# Mutating a minibinder against a Bacteroidota hemoglobin

The target is a hemoglobin from Bacteroidota, possibly one domain of a larger protein. Its binding site is mostly helical, with aromatic and aliphatic side chains bordered by polar and charged ones.

Target sequence: MTIQEINIVKRTWKLLRDVDPQLLGDVFYRRLFLTYPSVRPMFREPMTTQYHKFVDMLSLIVSRIDRPEEVMSEIAQLAQRHERYGVKPEHYPVVGETLLWTLEQGLGNQWNNDVKQAWEACYQTLVQAMLEKA

The binder is a 63-residue miniprotein with three helices.

Starting sequence: SPISEEEVEEQIRFFRSVAENRDSISDEEWALGMFYAFFFLFELSAQGNDNEELLKAIVEIFQ

In silico complex, binder last:
């Protein structure tokens, strides 16, 4: 990722958190349950806890995007718990589209091609790190 | 292509291990585990996979 892309990701993430920190969780889980309705009963209530965890997850990832080596070390520790860490290249475009769609809903009129490209680069950096450890 | 039965068993063991060892892993490791779990849920949806044991193991990370 370029320095400009990292800055765009961090600034737009801060906008989302400052405006409505629960919105992304609600939008993301709504899409998940519409796409995959059989998984909804497996989540225990309340969903507001899940929205906080989703936001905290993305906050931690965004805080590390300028130091991808640290992310790789954490992935490697998780991978040691089983023989194989199975992320396949053919599936990451679907996940990326869902994440970008969620961000677009949350950012509204702040969403543009530069923001989209920066978040695409962020997502690709994370997936590439996961694929290299597999 | 569809996930193999062998890969299903490997993923069940992985997600159960992460959930069982929650207190011994960092917040960053947990966050990456959650990201991977979301990735894998959408992957399974794209394949039409309805393996209940696998889905339950994945969802335990979020609990």
């Amino acid at each position: 990722m370029t320095i400009q892309e990292i800055n765009i990701v961090k600034r737009t993430w801060k906008l989302l958190r400052d405006v409505d920190p629960q919105l992304l969780g609600d939008v993301f889980y709504r899409r998940l349950f519409l796409t995959y309705p059989s998984v909804r009963p497996m989540f225990r209530e309340p969903m507001t806890t899940q929205y906080h965890k989703f936001v905290d997850m993305l906050s931690l990832i965004v805080s590390r995007i300028d130091r991808p080596e640290e992310v790789m070390s954490e992935i490697a520790q998780l991978a040691q718990r089983h023989e194989r860490y199975g992320v396949k290249p053919e599936h990451y475009p679907v996940v990326g589209e869902t994440l970008l769609w969620t961000l677009e809903q949350g950012l509204g009129n702040q969403w543009n091609n530069d923001v989209k490209q920066a978040w695409e680069a962020c997502y690709q950096t994370l997936v590439q790190a996961m694929l290299e450890k597999a | 292509s569809p996930i193999s039965e062998e890969e299903v068993e490997e993923q069940i063991r992985f997600f159960r291990s992460v959930a069982e060892n929650r207190d011994s892993i960092s917040d960053e490791e947990w966050a990456l585990g959650m990201f991977y779990a979301f990735f894998f849920l959408f992957e399974l949806s794209a394949q039409g996979n309805d393996n209940e044991e696998l889905l339950k193991a994945i969802v335990e990370i979020f609990q």

Every structure and binding effect described here is computed, not measured. Each variant is made from the best design so far, called the template, and compared with it. Mutations always refer to the binder.

## The central helix and its flanks

Problem: Is the binder predicted to bind the target better with F35M?

Solution: No, far worse. Binder Phe35, on helix 2, nestles against target Ile61, Tyr123, Leu126 and Met130, while the methionine variant cannot be placed reliably on the target. Methionine is also hydrophobic, so the pocket probably needs the breadth and rigidity of a ring. Phe35 stays.

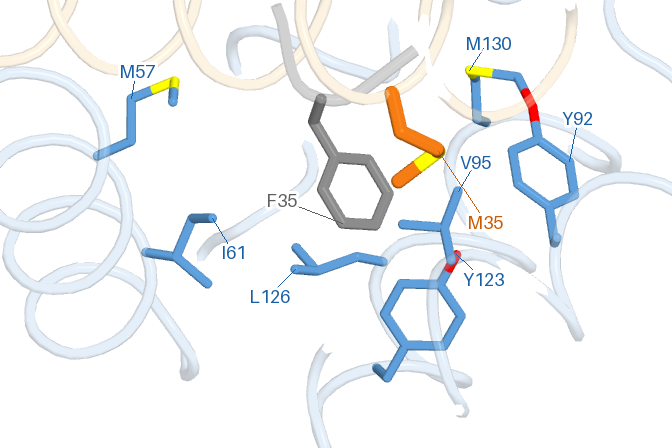
F35M is shown with the old side chain gray, the new one orange and target residues blue, including Ile61, Tyr123, Leu126 and Met130. The close-ups each come from a single predicted structure, whose polar contacts are dashed; the discussion ignores those that don't recur across predictions.

Problem: Does the Q47T and L55Y variant represent an improvement in predicted binding?

Solution: No, a regression, and neither mutation is kept. Binder Gln47 has no lasting target contact, whereas Leu55, on helix 3, lies against target Tyr36 and Met42. The variant's placement is uncertain. A bulkier tyrosine could crowd that patch, or threonine could weaken helix 2, but the effects cannot be separated.

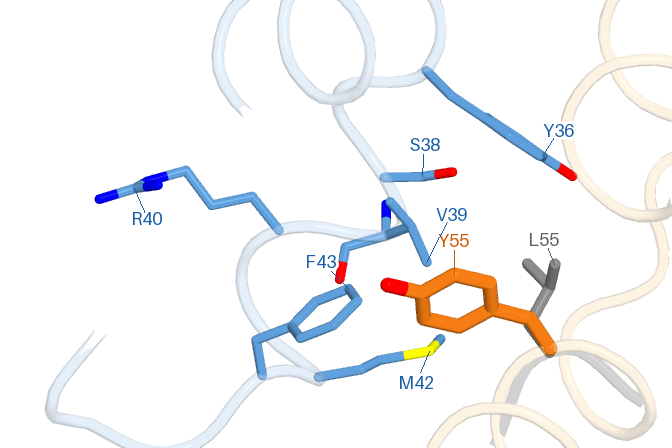
L55Y is overlaid on the template's pose near target Tyr36, Val39 and Met42.

Problem: What verdict would you give E10L with E43L for binding the target?

Solution: Unfavorable; predicted binding falls sharply, and both are dropped. Binder Glu10 only grazes target Arg84, while Glu43 rests against target His91 and hydrogen-bonds to it. With both leucines, no dependable binding mode emerges. Losing the polar contact may matter, though either mutation could be responsible.

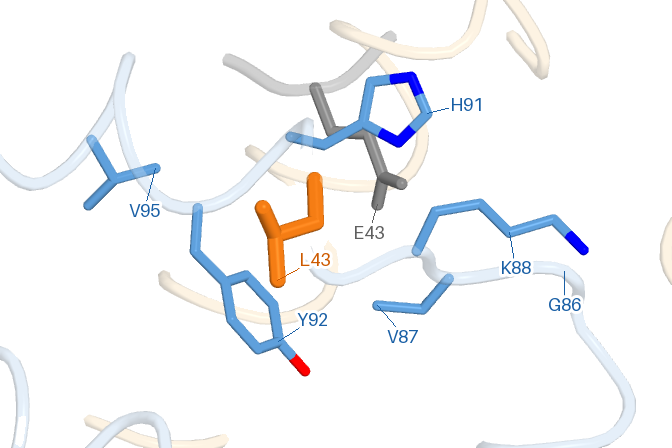
E43L is shown near target Val87, Lys88 and His91.

Problem: Is the binder expected to bind better with A31Q?

Solution: No, much worse. The methyl group of binder Ala31 fits against target Met57 and Leu60, and glutamine leaves the complex poorly defined. This close, nonpolar contact seems to have little room for a longer side chain. Ala31 stays.

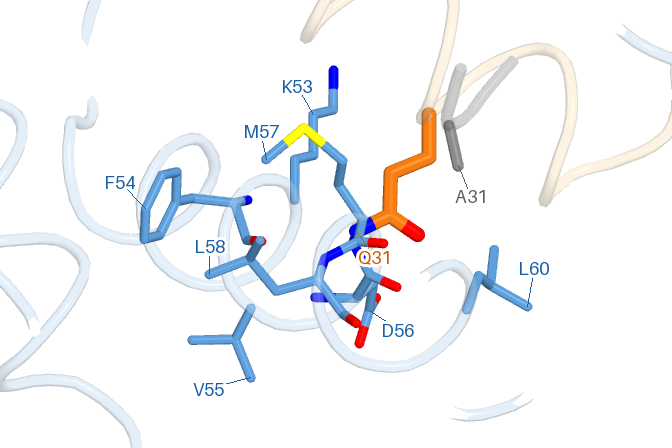
A31Q is overlaid on the template's pose beside target Asp56, Met57 and Leu60.

Problem: Does the F42L variant represent an improvement in binding?

Solution: No; predicted binding is neither better nor worse. Binder Phe42 touches target Phe28, Leu32 and Thr98. Leucine keeps Thr98 and trades the others for target Val95, suggesting that this pocket accepts more than one hydrophobic shape. The template retains Phe42.

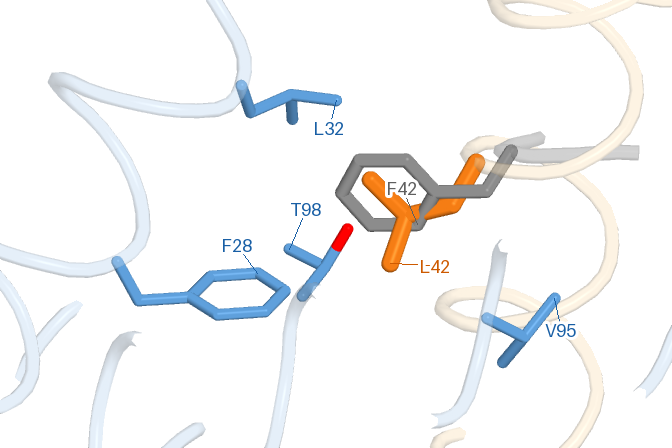
F42L is shown among target Phe28, Leu32, Val95 and Thr98.

Problem: What verdict would you give S17G?

Solution: Unfavorable; computed binding drops steeply, so Ser17 stays. This binder residue makes no persistent target contact, yet the glycine variant has no reliable placement. The contacts do not explain this. Glycine's flexibility may destabilize helix 1, where the residue sits.

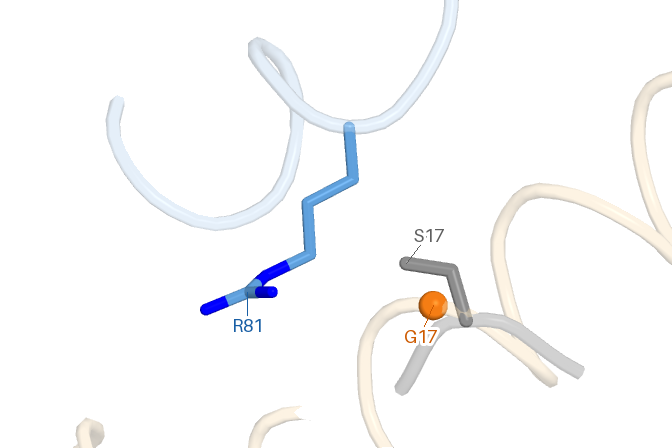
S17G is overlaid on the template's pose near target Arg81.

Problem: Does the binder bind the target better with L32F?

Solution: Yes, it is predicted to bind better, and L32F enters the template. Binder Leu32, on helix 2, contacts target Val71 and Ile75, whereas phenylalanine keeps only Ile75. Farther along, however, binder Phe39 gains target Val127 and binder Phe42 gains target Val94. The larger ring may help the whole helix settle into the hydrophobic site.

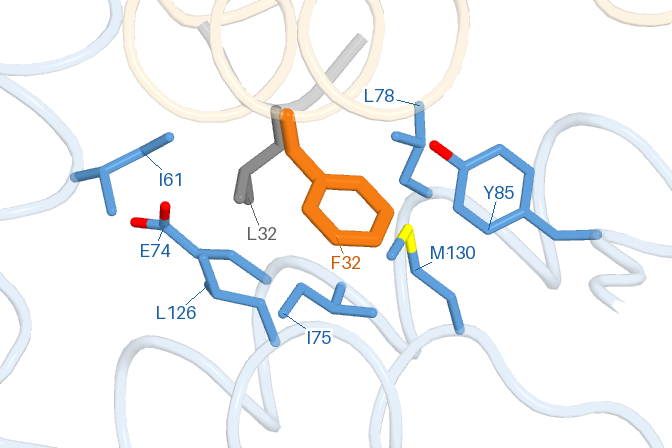
L32F is shown with target Ile61, Ile75, Leu78 and Leu126.

## The C-terminus, the core and the rim

Problem: Does the Q63M variant improve on the template's predicted binding?

Solution: No, it is a large regression, and Gln63 stays. This terminal binder residue lies against target Arg44, hydrogen-bonds to the backbone of target Met42 and Arg44, and bonds through its own backbone to target Lys53. The variant yields no trustworthy complex, plausibly because methionine lacks the amide that donates side-chain hydrogen bonds.

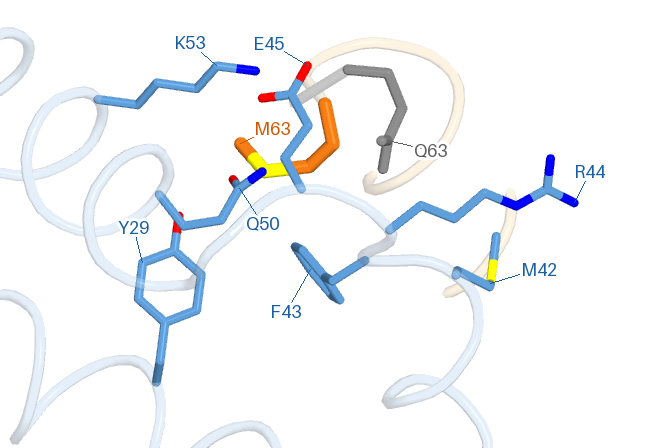
Q63M is shown beside target Met42, Arg44, Gln50 and Lys53.

Problem: What verdict would you give F14H together with F38A?

Solution: Unfavorable; predicted binding goes far down, and neither is kept. Binder Phe14, on helix 1, meets target Leu78 and His82, while Phe38, on helix 2, sits among target Phe28, Tyr29, Phe54 and Met57. The variant cannot be positioned with confidence. Alanine would leave that aromatic pocket largely empty, but the more polar histidine may also contribute.

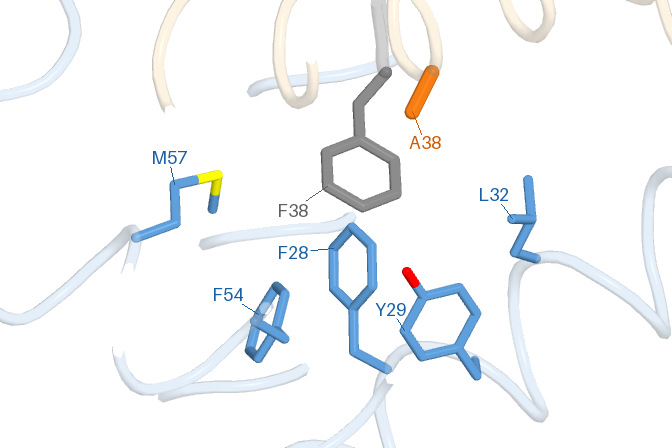
F38A is overlaid on the template's pose among target Phe28, Tyr29, Phe54 and Met57.

Problem: Is the binder predicted to bind better with E43F?

Solution: No, far worse, so Glu43 stays. In this template, binder Glu43 leans on target His91 without the earlier hydrogen bond, and phenylalanine leaves the binding mode unresolved. Together with the variant containing E43L, this suggests that the position suits a polar or charged residue better than a hydrophobic one.

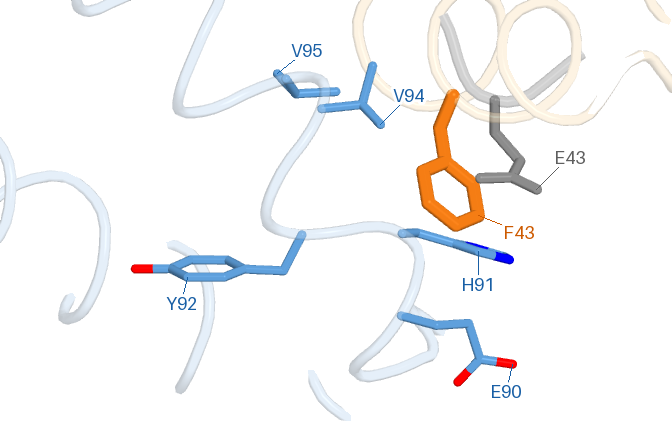
E43F is overlaid on the template's pose near target Glu90, His91 and Tyr92.

Problem: Does the S45L variant represent an improvement in binding?

Solution: Yes, a large predicted improvement, and S45L joins the template. Binder Ser45, late in helix 2, hydrogen-bonds to the backbone of target Thr35 and touches target Tyr36. Leucine gives up the bond but covers both target Tyr36 and Val39. Burying this nonpolar patch probably outweighs the loss, and leucine's preference for helices may help.

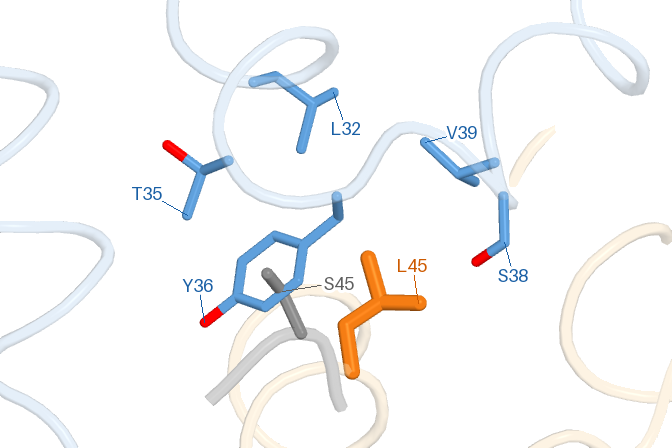
S45L is shown beside target Thr35, Tyr36 and Val39.

Problem: What verdict would you give F62I with Q63N?

Solution: Favorable; predicted binding goes up, and both enter the template. At the end of helix 3, binder Ile62 contacts target Phe43 as phenylalanine did. Binder Asn63 preserves the hydrogen bonds to target Met42, Arg44, Gln50 and Lys53, though it loses its packing against Gln50. Smaller residues may fit this edge more comfortably, but the contacts show no clear cause, and neither mutation can be credited alone.

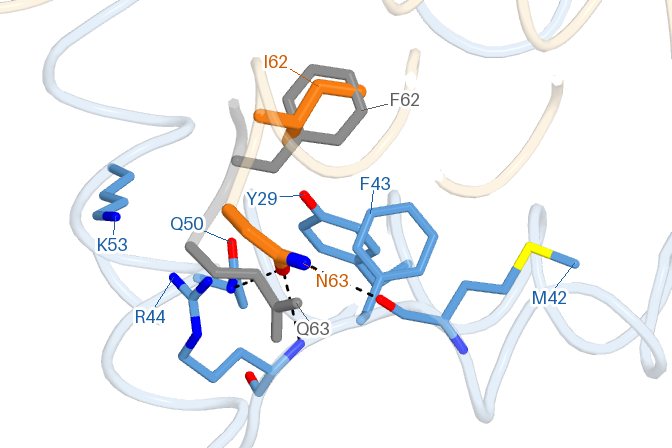
F62I and Q63N are shown with target Phe43, Arg44, Gln50 and Lys53.

## The pockets along helix 2 and the edge of helix 1

Problem: Is the binder expected to bind better with E10N and F39V?

Solution: No, about the same, so the template is unchanged. Binder Glu10 has no stable partner on the target, and Asn10 merely brushes target Tyr85. Binder Phe39 reaches target Val87, Pro93, Val95, Tyr123, Val127 and Met130, while valine meets only Tyr92, Val95 and Met130. Binder Phe40 picks up target Val87, perhaps compensating, and binder Glu7 loses its salt bridge to target Arg84.

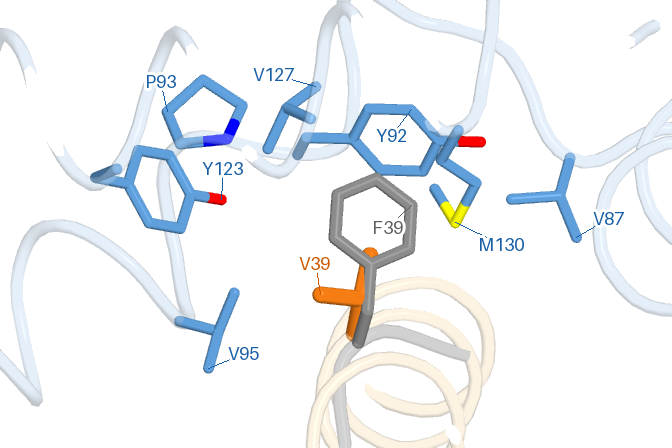
F39V is shown among target Val87, Tyr92, Val95 and Met130.

Problem: Does the A31L variant represent an improvement in computed binding?

Solution: No, a regression, and Ala31 stays. Leucine keeps alanine's contacts with target Met57 and Leu60 and adds Asp56, but the binder moves. Binder Glu28 trades its packing on target Arg64 for Leu60, binder Phe15 leaves target Leu78, and the salt bridge from binder Glu7 breaks. Despite new contacts nearby, the extra bulk appears to disturb the fit, as glutamine's may have.

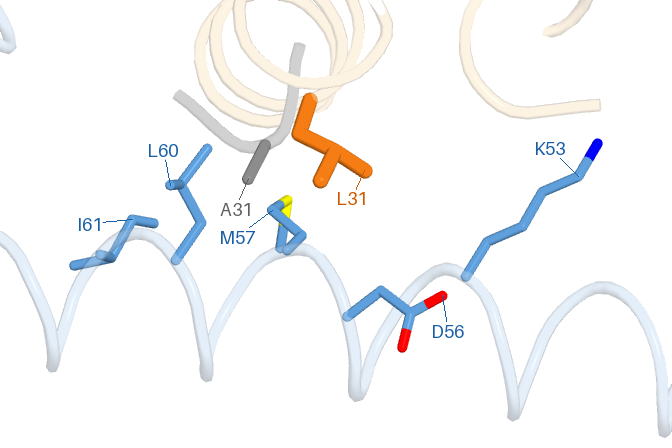
A31L is shown against target Asp56, Met57 and Leu60.

Problem: What verdict would you give E10N alone?

Solution: Neutral; predicted binding is flat, and Glu10 stays. Neither side chain holds a steady target contact. The salt bridge between binder Glu7 and target Arg84 disappears again, so it probably contributes little. The result also suggests that F39V is roughly neutral in the earlier pair.

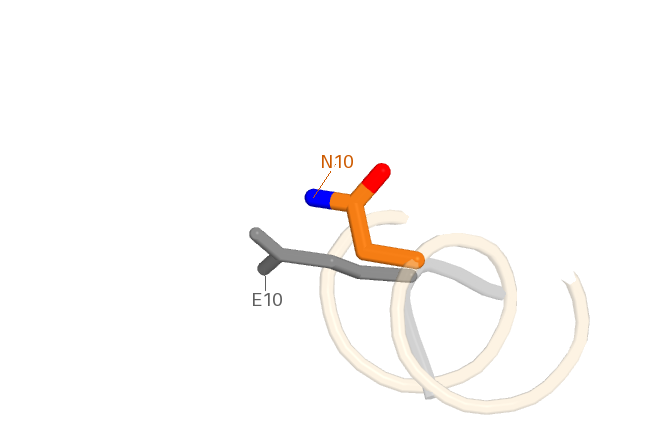
E10N is shown with no target residue near enough to draw.

Problem: Is the binder predicted to bind better with F38N?

Solution: No, far worse, and Phe38 stays. Binder Asn38 still touches target Phe28 and Phe54, but loses Met57 and swaps packing against Tyr29 for a hydrogen bond. The binder shifts, its Ser17 bonding to target His82 while its Phe14 and Phe15 leave target Leu78. New hydrogen bonds apparently cannot replace a ring in this pocket, consistent with the variant containing F38A.

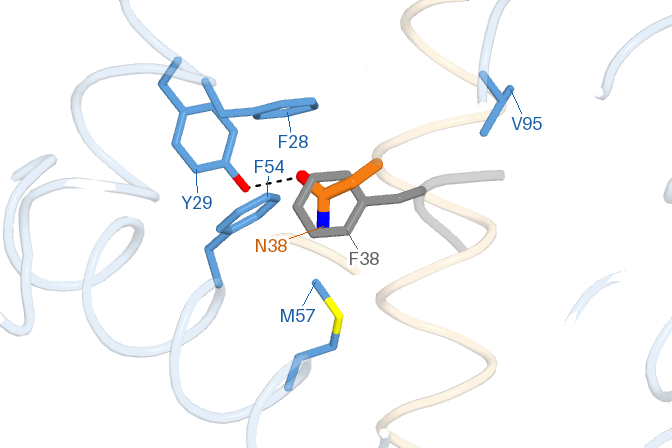
F38N is shown among target Phe28, Tyr29, Phe54 and Met57.

## The interface as a whole

The best design carries L32F, S45L, F62I and Q63N. It is predicted to bind far better than the starting design, with a confidently modelled interface.

Final sequence: SPISEEEVEEQIRFFRSVAENRDSISDEEWAFGMFYAFFFLFELLAQGNDNEELLKAIVEIIN

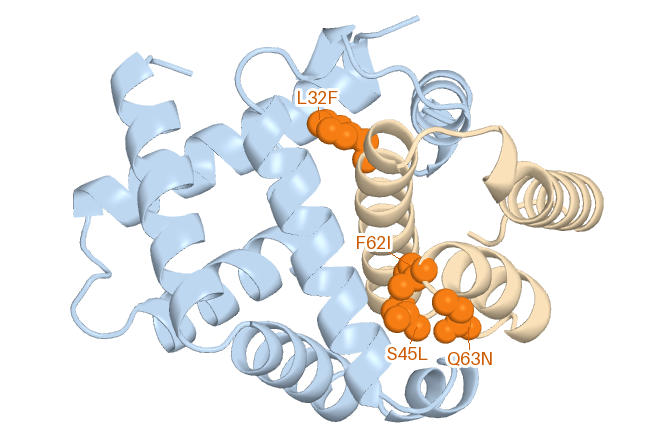
The final complex shows the target in pale blue and the binder in pale orange, with side chains that differ from the start as orange spheres.

The predictions favor a hydrophobic face on binder helix 2, anchored by aromatic rings. Phe35 meets target Ile61, Tyr123 and Leu126, and Phe38 meets target Phe28, Tyr29, Phe54 and Met57. Phenylalanine is also preferred at binder position 32, which in the final model lies among target Ile61, Arg64, Pro68, Val71 and Leu126. Binder position 45 favors leucine against target Tyr36 and Val39, position 31 favors the small alanine, and positions 39 and 42 tolerate smaller hydrophobic residues.

At the edges, the predictions favor glutamate at binder position 43 and an amide at position 63 that bonds to the target backbone, best as Asn63 paired with Ile62. They disfavor removing the binder's rings at 35 or 38, adding bulk at 31, placing hydrophobic residues at 43 or 63, and putting glycine at 17.